The target, an HTH luxR-type domain-containing protein, had the sequence: MSSKTPHEHRQTRDIVLSDRERQYLGLVARGKHPSHVALITGADETEVKDTLERVRNRLGAANLLNAVSIALLRGLIEQDA

The starting antibody Fv had the sequence: VH: EVTLKESGPALVKPTQTLTLTCTFSGFSLNTILIGVGWIRQPPGKALEWLANIDYDDDKDYNPSLKNRLTISKDTSKNQVVLTMTNMDPVDTATYYCARVYLFGFDVWGQGTMVTVSS VL: DIQMTQSPSSLSASVGDRVTITCLASEDDDINVAWYQQKPGKAPKLLIYAIDILQSGVPSRFSGSGSGTDYTLTISSLQPEDFATYYCQQSSFTTWTFGGGTKVEIK

Residues were numbered sequentially along each chain; those marked VH or VL belong to the antibody, and all others to the target. The site centred on the largely hydrophobic helical stretch from L64 to L73, which also carried the polar N66 and S69. It was flanked by V28 to P34 and by the C-terminal tail. At the start, VH met the tail and the leucine-rich surface, while VL supplied most of the hydrogen bonds. None of these antibodies was made or assayed, and all structures and binding effects were computed.

The first candidate changed F to W at VL position 93, in CDR-L3, where the phenyl ring lay against V28, K32, H33, P34 and L65. The predicted upshot was that binding held steady. Tryptophan kept those contacts and reached L64, suggesting that the patch had room for a larger ring but little use for it. The starting design remained the parent, the best design so far and the basis for the next candidate.

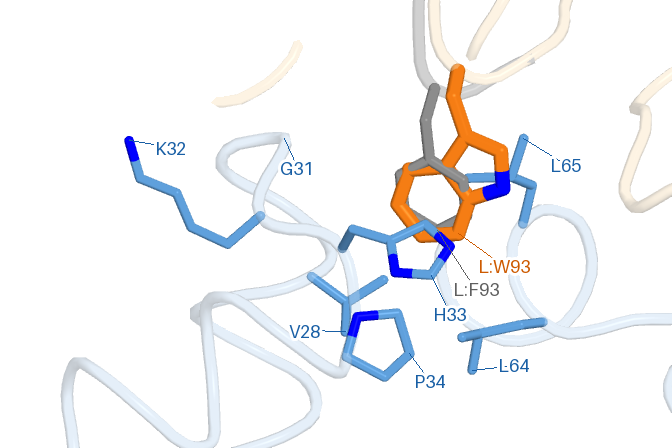
F to W at VL position 93 beside V28, K32, H33, L64 and L65, with the old side chain gray, the new one orange and target residues blue. Throughout, dashed lines are the polar contacts of just the one model drawn; the text counts only contacts that most of the models share.

The second candidate combined A to T at VL position 50 with F to T at VL position 93. The alanine, in CDR-L2, had hydrogen-bonded to N66 through its backbone, and the ring had covered the patch around H33. In silico, affinity declined relative to the parent. VL T50 added contacts with N66 and S69, but VL T93 found no lasting partner. VL hydrogen bonds to the L64 and L65 backbone disappeared, as did packing of VH F103 against V68. Losing the ring was a plausible cause, although neither substitution was isolated.

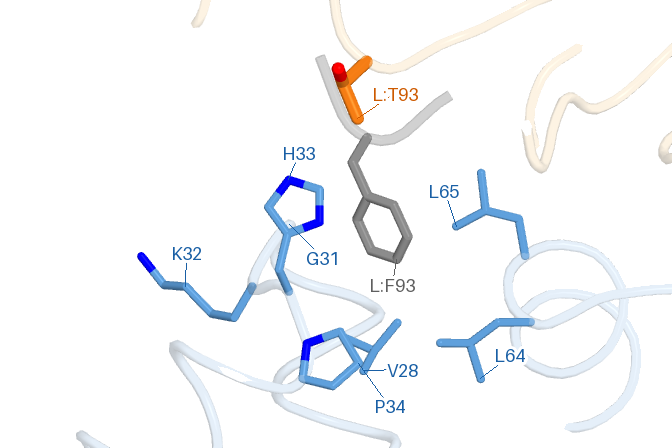
F to T at VL position 93, with V28, K32, H33 and L65.

Next came A to N at VL position 50 alone, replacing the small residue whose backbone bonded to N66. The target was predicted to be bound less well than by the parent. Asparagine touched N66 and S69 and formed a side-chain hydrogen bond to N66, but the backbone bond was lost. The extra bulk may have disturbed the loop's close approach to the helix.

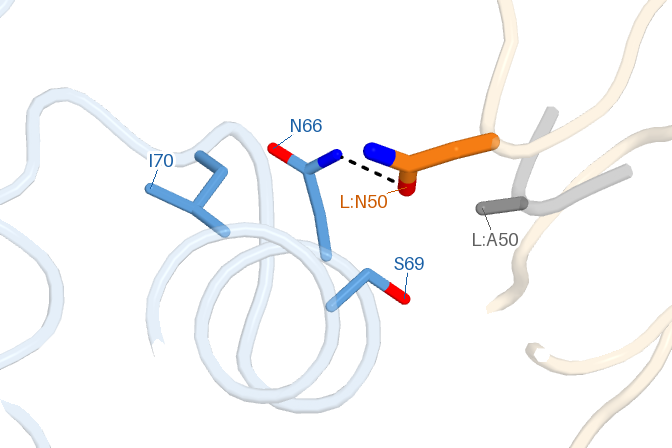
A to N at VL position 50, with N66, S69 and I70.

Changing D to G at VL position 29, in CDR-L1, removed a side chain from a residue that only grazed N63. This probably made no difference to binding. Glycine was equally peripheral, so the carboxylate had apparently contributed little.

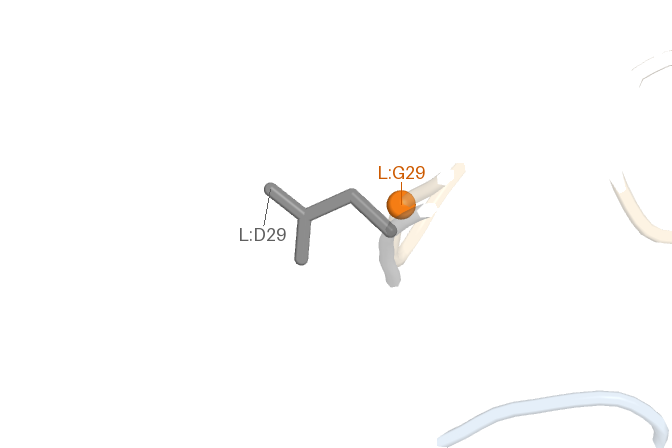
D to G at VL position 29, with no target residue near enough to be drawn.

The fifth candidate carried I to T at VH position 32, in CDR-H1. Isoleucine had rested against R30, Q79 and A81 and shared a main-chain hydrogen bond with Q79. The computed result was essentially unchanged binding. Threonine still bonded to Q79 through its backbone and gained packing and a main-chain bond with D80, which perhaps offset the lost contacts. The parent was retained.

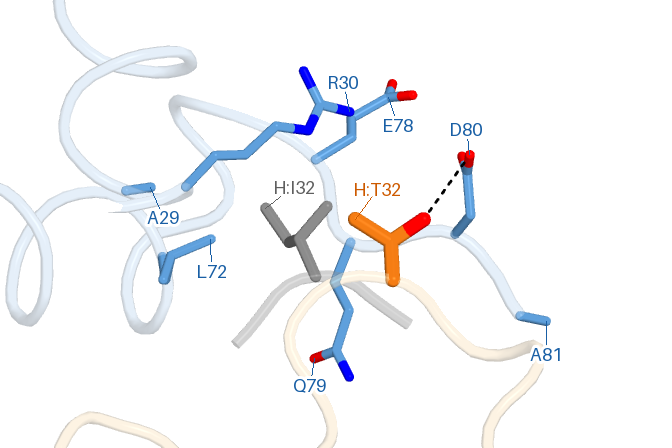
I to T at VH position 32, with R30, Q79, D80 and A81.

The sixth candidate paired T to K at VH position 31 with I to Y at VL position 53. The threonine had touched Q79 from CDR-H1, and the isoleucine L73 from CDR-L2. Modelled affinity improved over the parent. VH K31 kept Q79 and formed a salt bridge with D80, while VL Y53 spanned both I70 and L73. Either charge pairing with the acidic tail or wider coverage of the hydrophobic helix could have been responsible. Both substitutions were carried forward in the new parent.

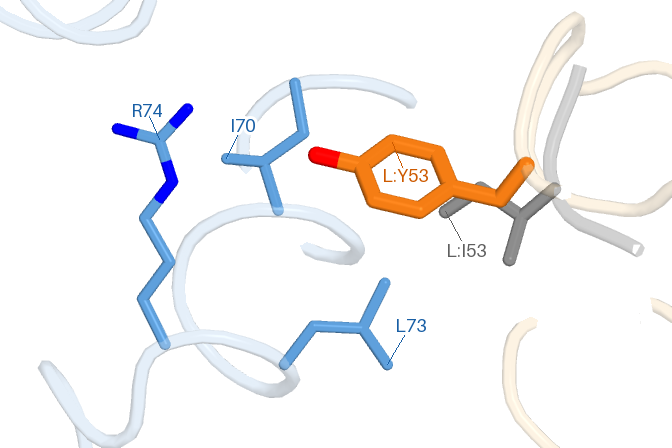
I to Y at VL position 53, with I70, L73 and R74.

A to S at VL position 50 was then combined with Y to R at VL position 53, altering the residue bonded to N66 and the ring over I70 and L73. This candidate was expected to bind the target more weakly than the parent did. Serine kept the backbone bond and added a hydrogen bond to S69, but arginine touched only L73, and VL N32 lost a hydrogen bond to N66. A charged side chain may have suited the nonpolar surface poorly, though serine could also have contributed.

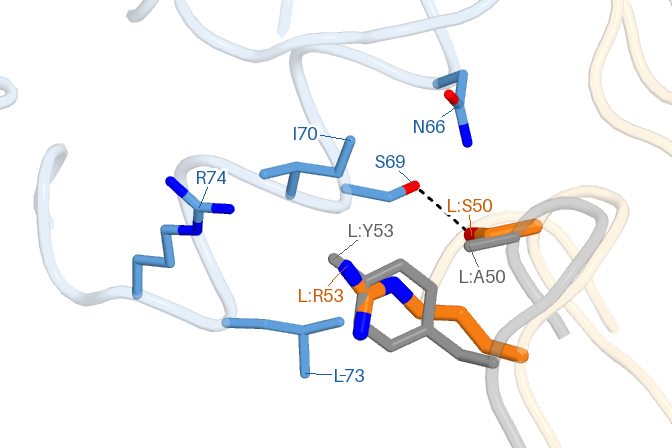
Y to R at VL position 53 and A to S at VL position 50, with N66, S69, I70 and L73.

The eighth candidate changed I to R at VH position 32, where isoleucine contacted R30 and Q79 and made backbone hydrogen bonds to the latter. The model indicated that this probably impaired binding. Arginine bonded to the E78 backbone, and contacts appeared between VH L33 and A29 and between VH Y101 and Q79. However, its positive charge lay close to R30, and repulsion likely outweighed those gains, a penalty that neutral threonine had not faced.

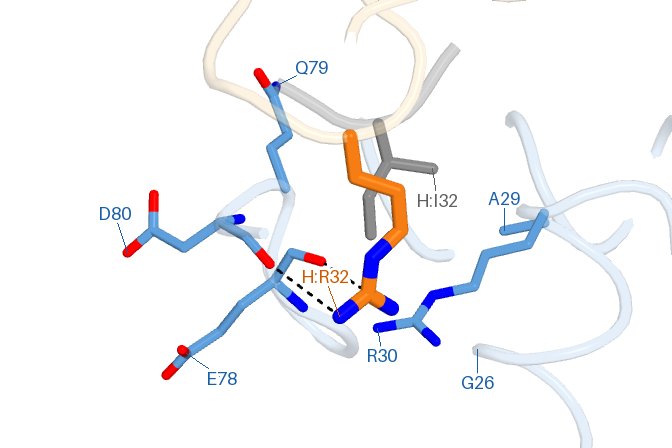
I to R at VH position 32, with R30, E78 and Q79.

The ninth candidate changed N to E at VL position 32, in CDR-L1. Asparagine had sat against L65 and N66, hydrogen-bonding to N66, S69 and the L65 backbone. In silico, affinity rose far above that of the parent. Glutamate kept the packing and the bonds to N66 and S69, while the L65 backbone bond and a contact between VL D30 and N63 were lost. The contacts alone did not explain the gain, although a carboxylate may have accepted stronger hydrogen bonds than the neutral amide. This candidate became the parent.

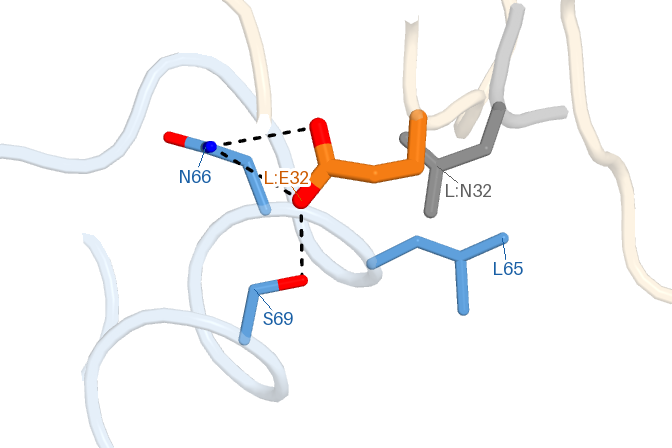
N to E at VL position 32, with L65, N66 and S69.

On that background, F to Y at VL position 93 added a hydroxyl to the ring lying against V28, G31, K32, H33 and L65. The target was predicted to be bound about as well as by the parent. Tyrosine lost V28 and G31, while VL D30 gained N63 and L65 and the VL D52 backbone bonded to S3. An aromatic ring over K32, H33 and L65 seemed sufficient, and the parent was kept.

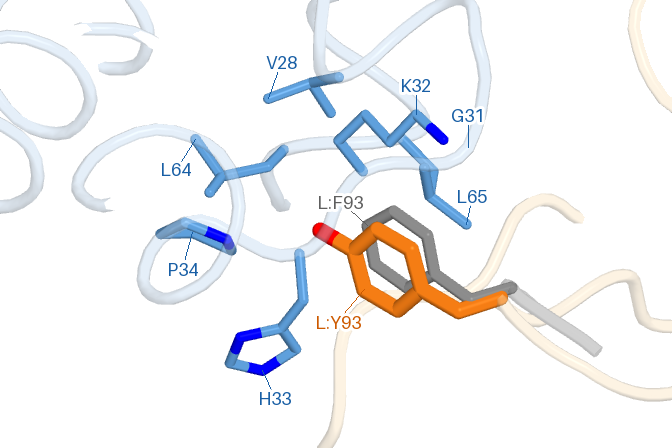
F to Y at VL position 93, with V28, G31, K32, H33 and L65.

The eleventh candidate joined N to D at VH position 30, which had only brushed A81, with L to V at VH position 102, which had met L72 and L73 from CDR-H3. On balance, predicted binding stayed level. VH D30 remained marginal, and VH V102 traded L72 for S69 while keeping L73. A smaller aliphatic residue thus appeared tolerable, but neither substitution was adopted.

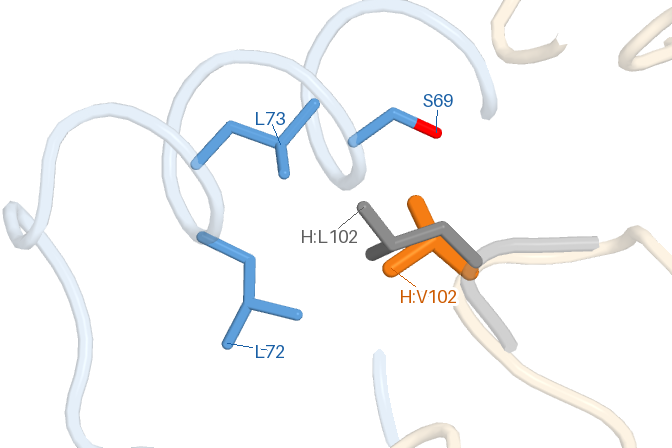
L to V at VH position 102, with S69, L72 and L73.

The same leucine against L72 and L73 was next replaced alone, by L to W at VH position 102. Computed affinity fell far below that of the parent. Tryptophan still touched both leucines, but VH L33 lost L72 and VL Y53 lost I70. The bulky indole had presumably crowded neighbouring loops away from the helix.

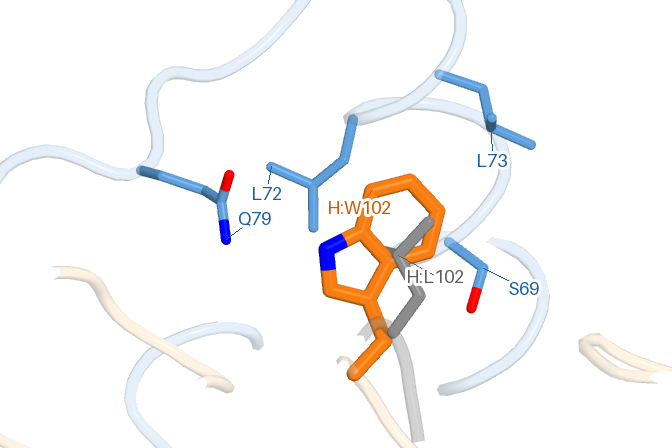
L to W at VH position 102, with S69, L72, L73 and Q79.

The thirteenth candidate carried L to V at VH position 33, a CDR-H1 contact for L72, and F to H at VL position 93, over the H33 patch. Following these substitutions, the target was expected to be bound far more weakly than by the parent. The Fv docked differently, with VH V33 against V28, A29, L65 and V68, and VL H93 hydrogen-bonded to N66 and the G60 backbone. Reducing two hydrophobic contacts at once may have unsettled the original arrangement, but their shares could not be separated.

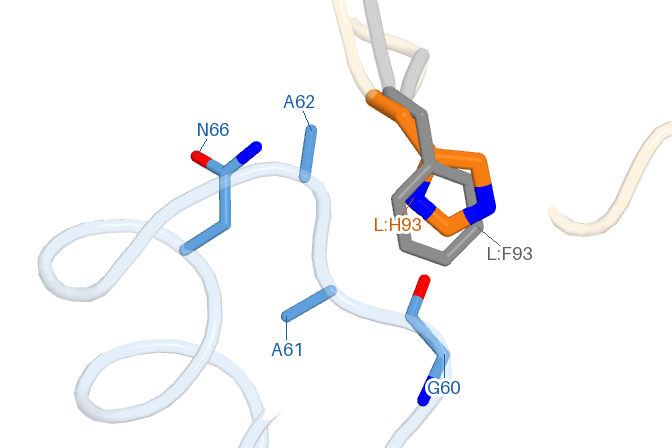
F to H at VL position 93, with the old binder laid onto the new pose beside G60, A61, A62 and N66.

D to N at VL position 52 was then paired with F to S at VL position 93. The CDR-L2 aspartate had formed a salt bridge with R10, and the ring had bridged the H33 loop and L65. By prediction, the pair probably weakened binding. VL N52 made no persistent contact, VL S93 scarcely reached L65, and VL D30 exchanged its hold on L64 for contact with N63. Loss of the charge pair, the ring or both could have accounted for the decline.

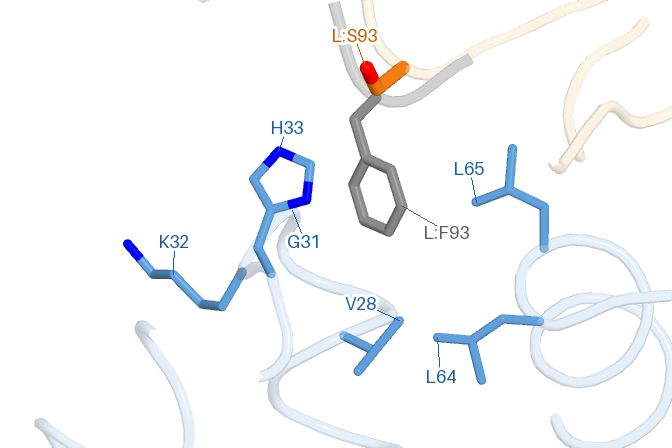
F to S at VL position 93, with V28, K32, H33 and L65.

The fifteenth candidate combined E to N at VL position 32, where glutamate bonded to N66 and S69, with F to W at VL position 93, on the H33 patch. The modelled outcome was that binding deteriorated. Asparagine kept both hydrogen bonds and regained the L65 backbone, and tryptophan added L64. Because tryptophan alone had been neutral earlier, removal of the glutamate was the likelier cause.

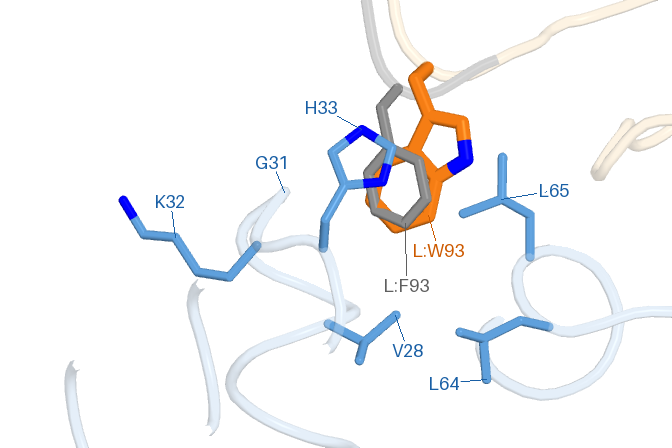
F to W at VL position 93, with V28, G31, H33, L64 and L65.

The sixteenth candidate changed D to F at VL position 52, the partner of R10, and F to I at VL position 93, whose ring extended from V28 to L65. In silico, affinity dropped below that of the parent. VL F52 met A62 instead of R10, and VL I93 kept G31, H33 and L65 but lost V28 and K32. Hydrophobicity alone apparently could not replace the salt bridge and flat ring together.

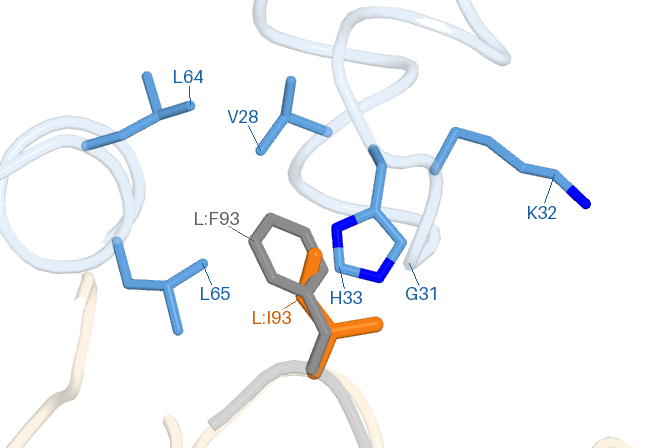
F to I at VL position 93, with V28, G31, K32, H33 and L65.

The best design overall was the ninth candidate, carrying T to K at VH position 31, N to E at VL position 32 and I to Y at VL position 53. It was predicted to bind far better than the starting Fv, with a confidently modelled interface. Its sequence was: VH: EVTLKESGPALVKPTQTLTLTCTFSGFSLNKILIGVGWIRQPPGKALEWLANIDYDDDKDYNPSLKNRLTISKDTSKNQVVLTMTNMDPVDTATYYCARVYLFGFDVWGQGTMVTVSS VL: DIQMTQSPSSLSASVGDRVTITCLASEDDDIEVAWYQQKPGKAPKLLIYAIDYLQSGVPSRFSGSGSGTDYTLTISSLQPEDFATYYCQQSSFTTWTFGGGTKVEIK

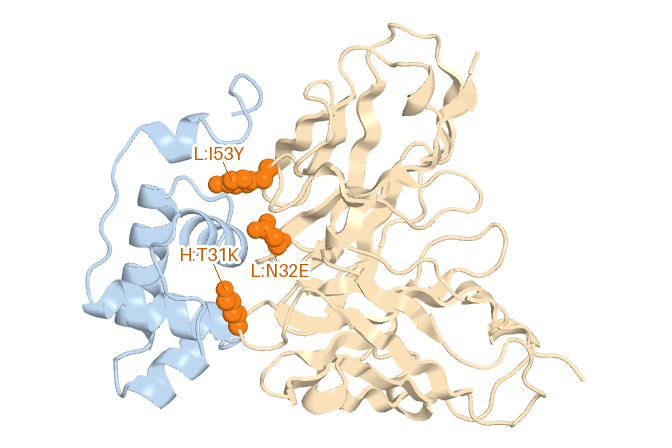
The final complex, with the target pale blue, the binder pale orange and side chains that differ from the start as orange spheres.

Taken together, the predictions favored glutamate at VL position 32, facing N66 and S69, as the clearest single gain. They also favored VH K31 and VL Y53 as a pair. In the final model the tyrosine covered I70 and L73 and hydrogen-bonded to R10, beside the VL D52 salt bridge, whereas the lysine touched Q79 without its earlier bridge to D80. Hydrophobic packing on the helix came from VH L33, VH L102 and VH F103. The models preferred F, Y or W at VL position 93, alanine at VL position 50, a modest aliphatic side chain at VH position 102 and a neutral one at VH position 32. They disfavored positive charge beside R30, tryptophan against L72 and L73, and added bulk at VL position 50. On the evidence of paired substitutions only, they also disfavored giving up the large ring at VL position 93 or the acid opposite R10.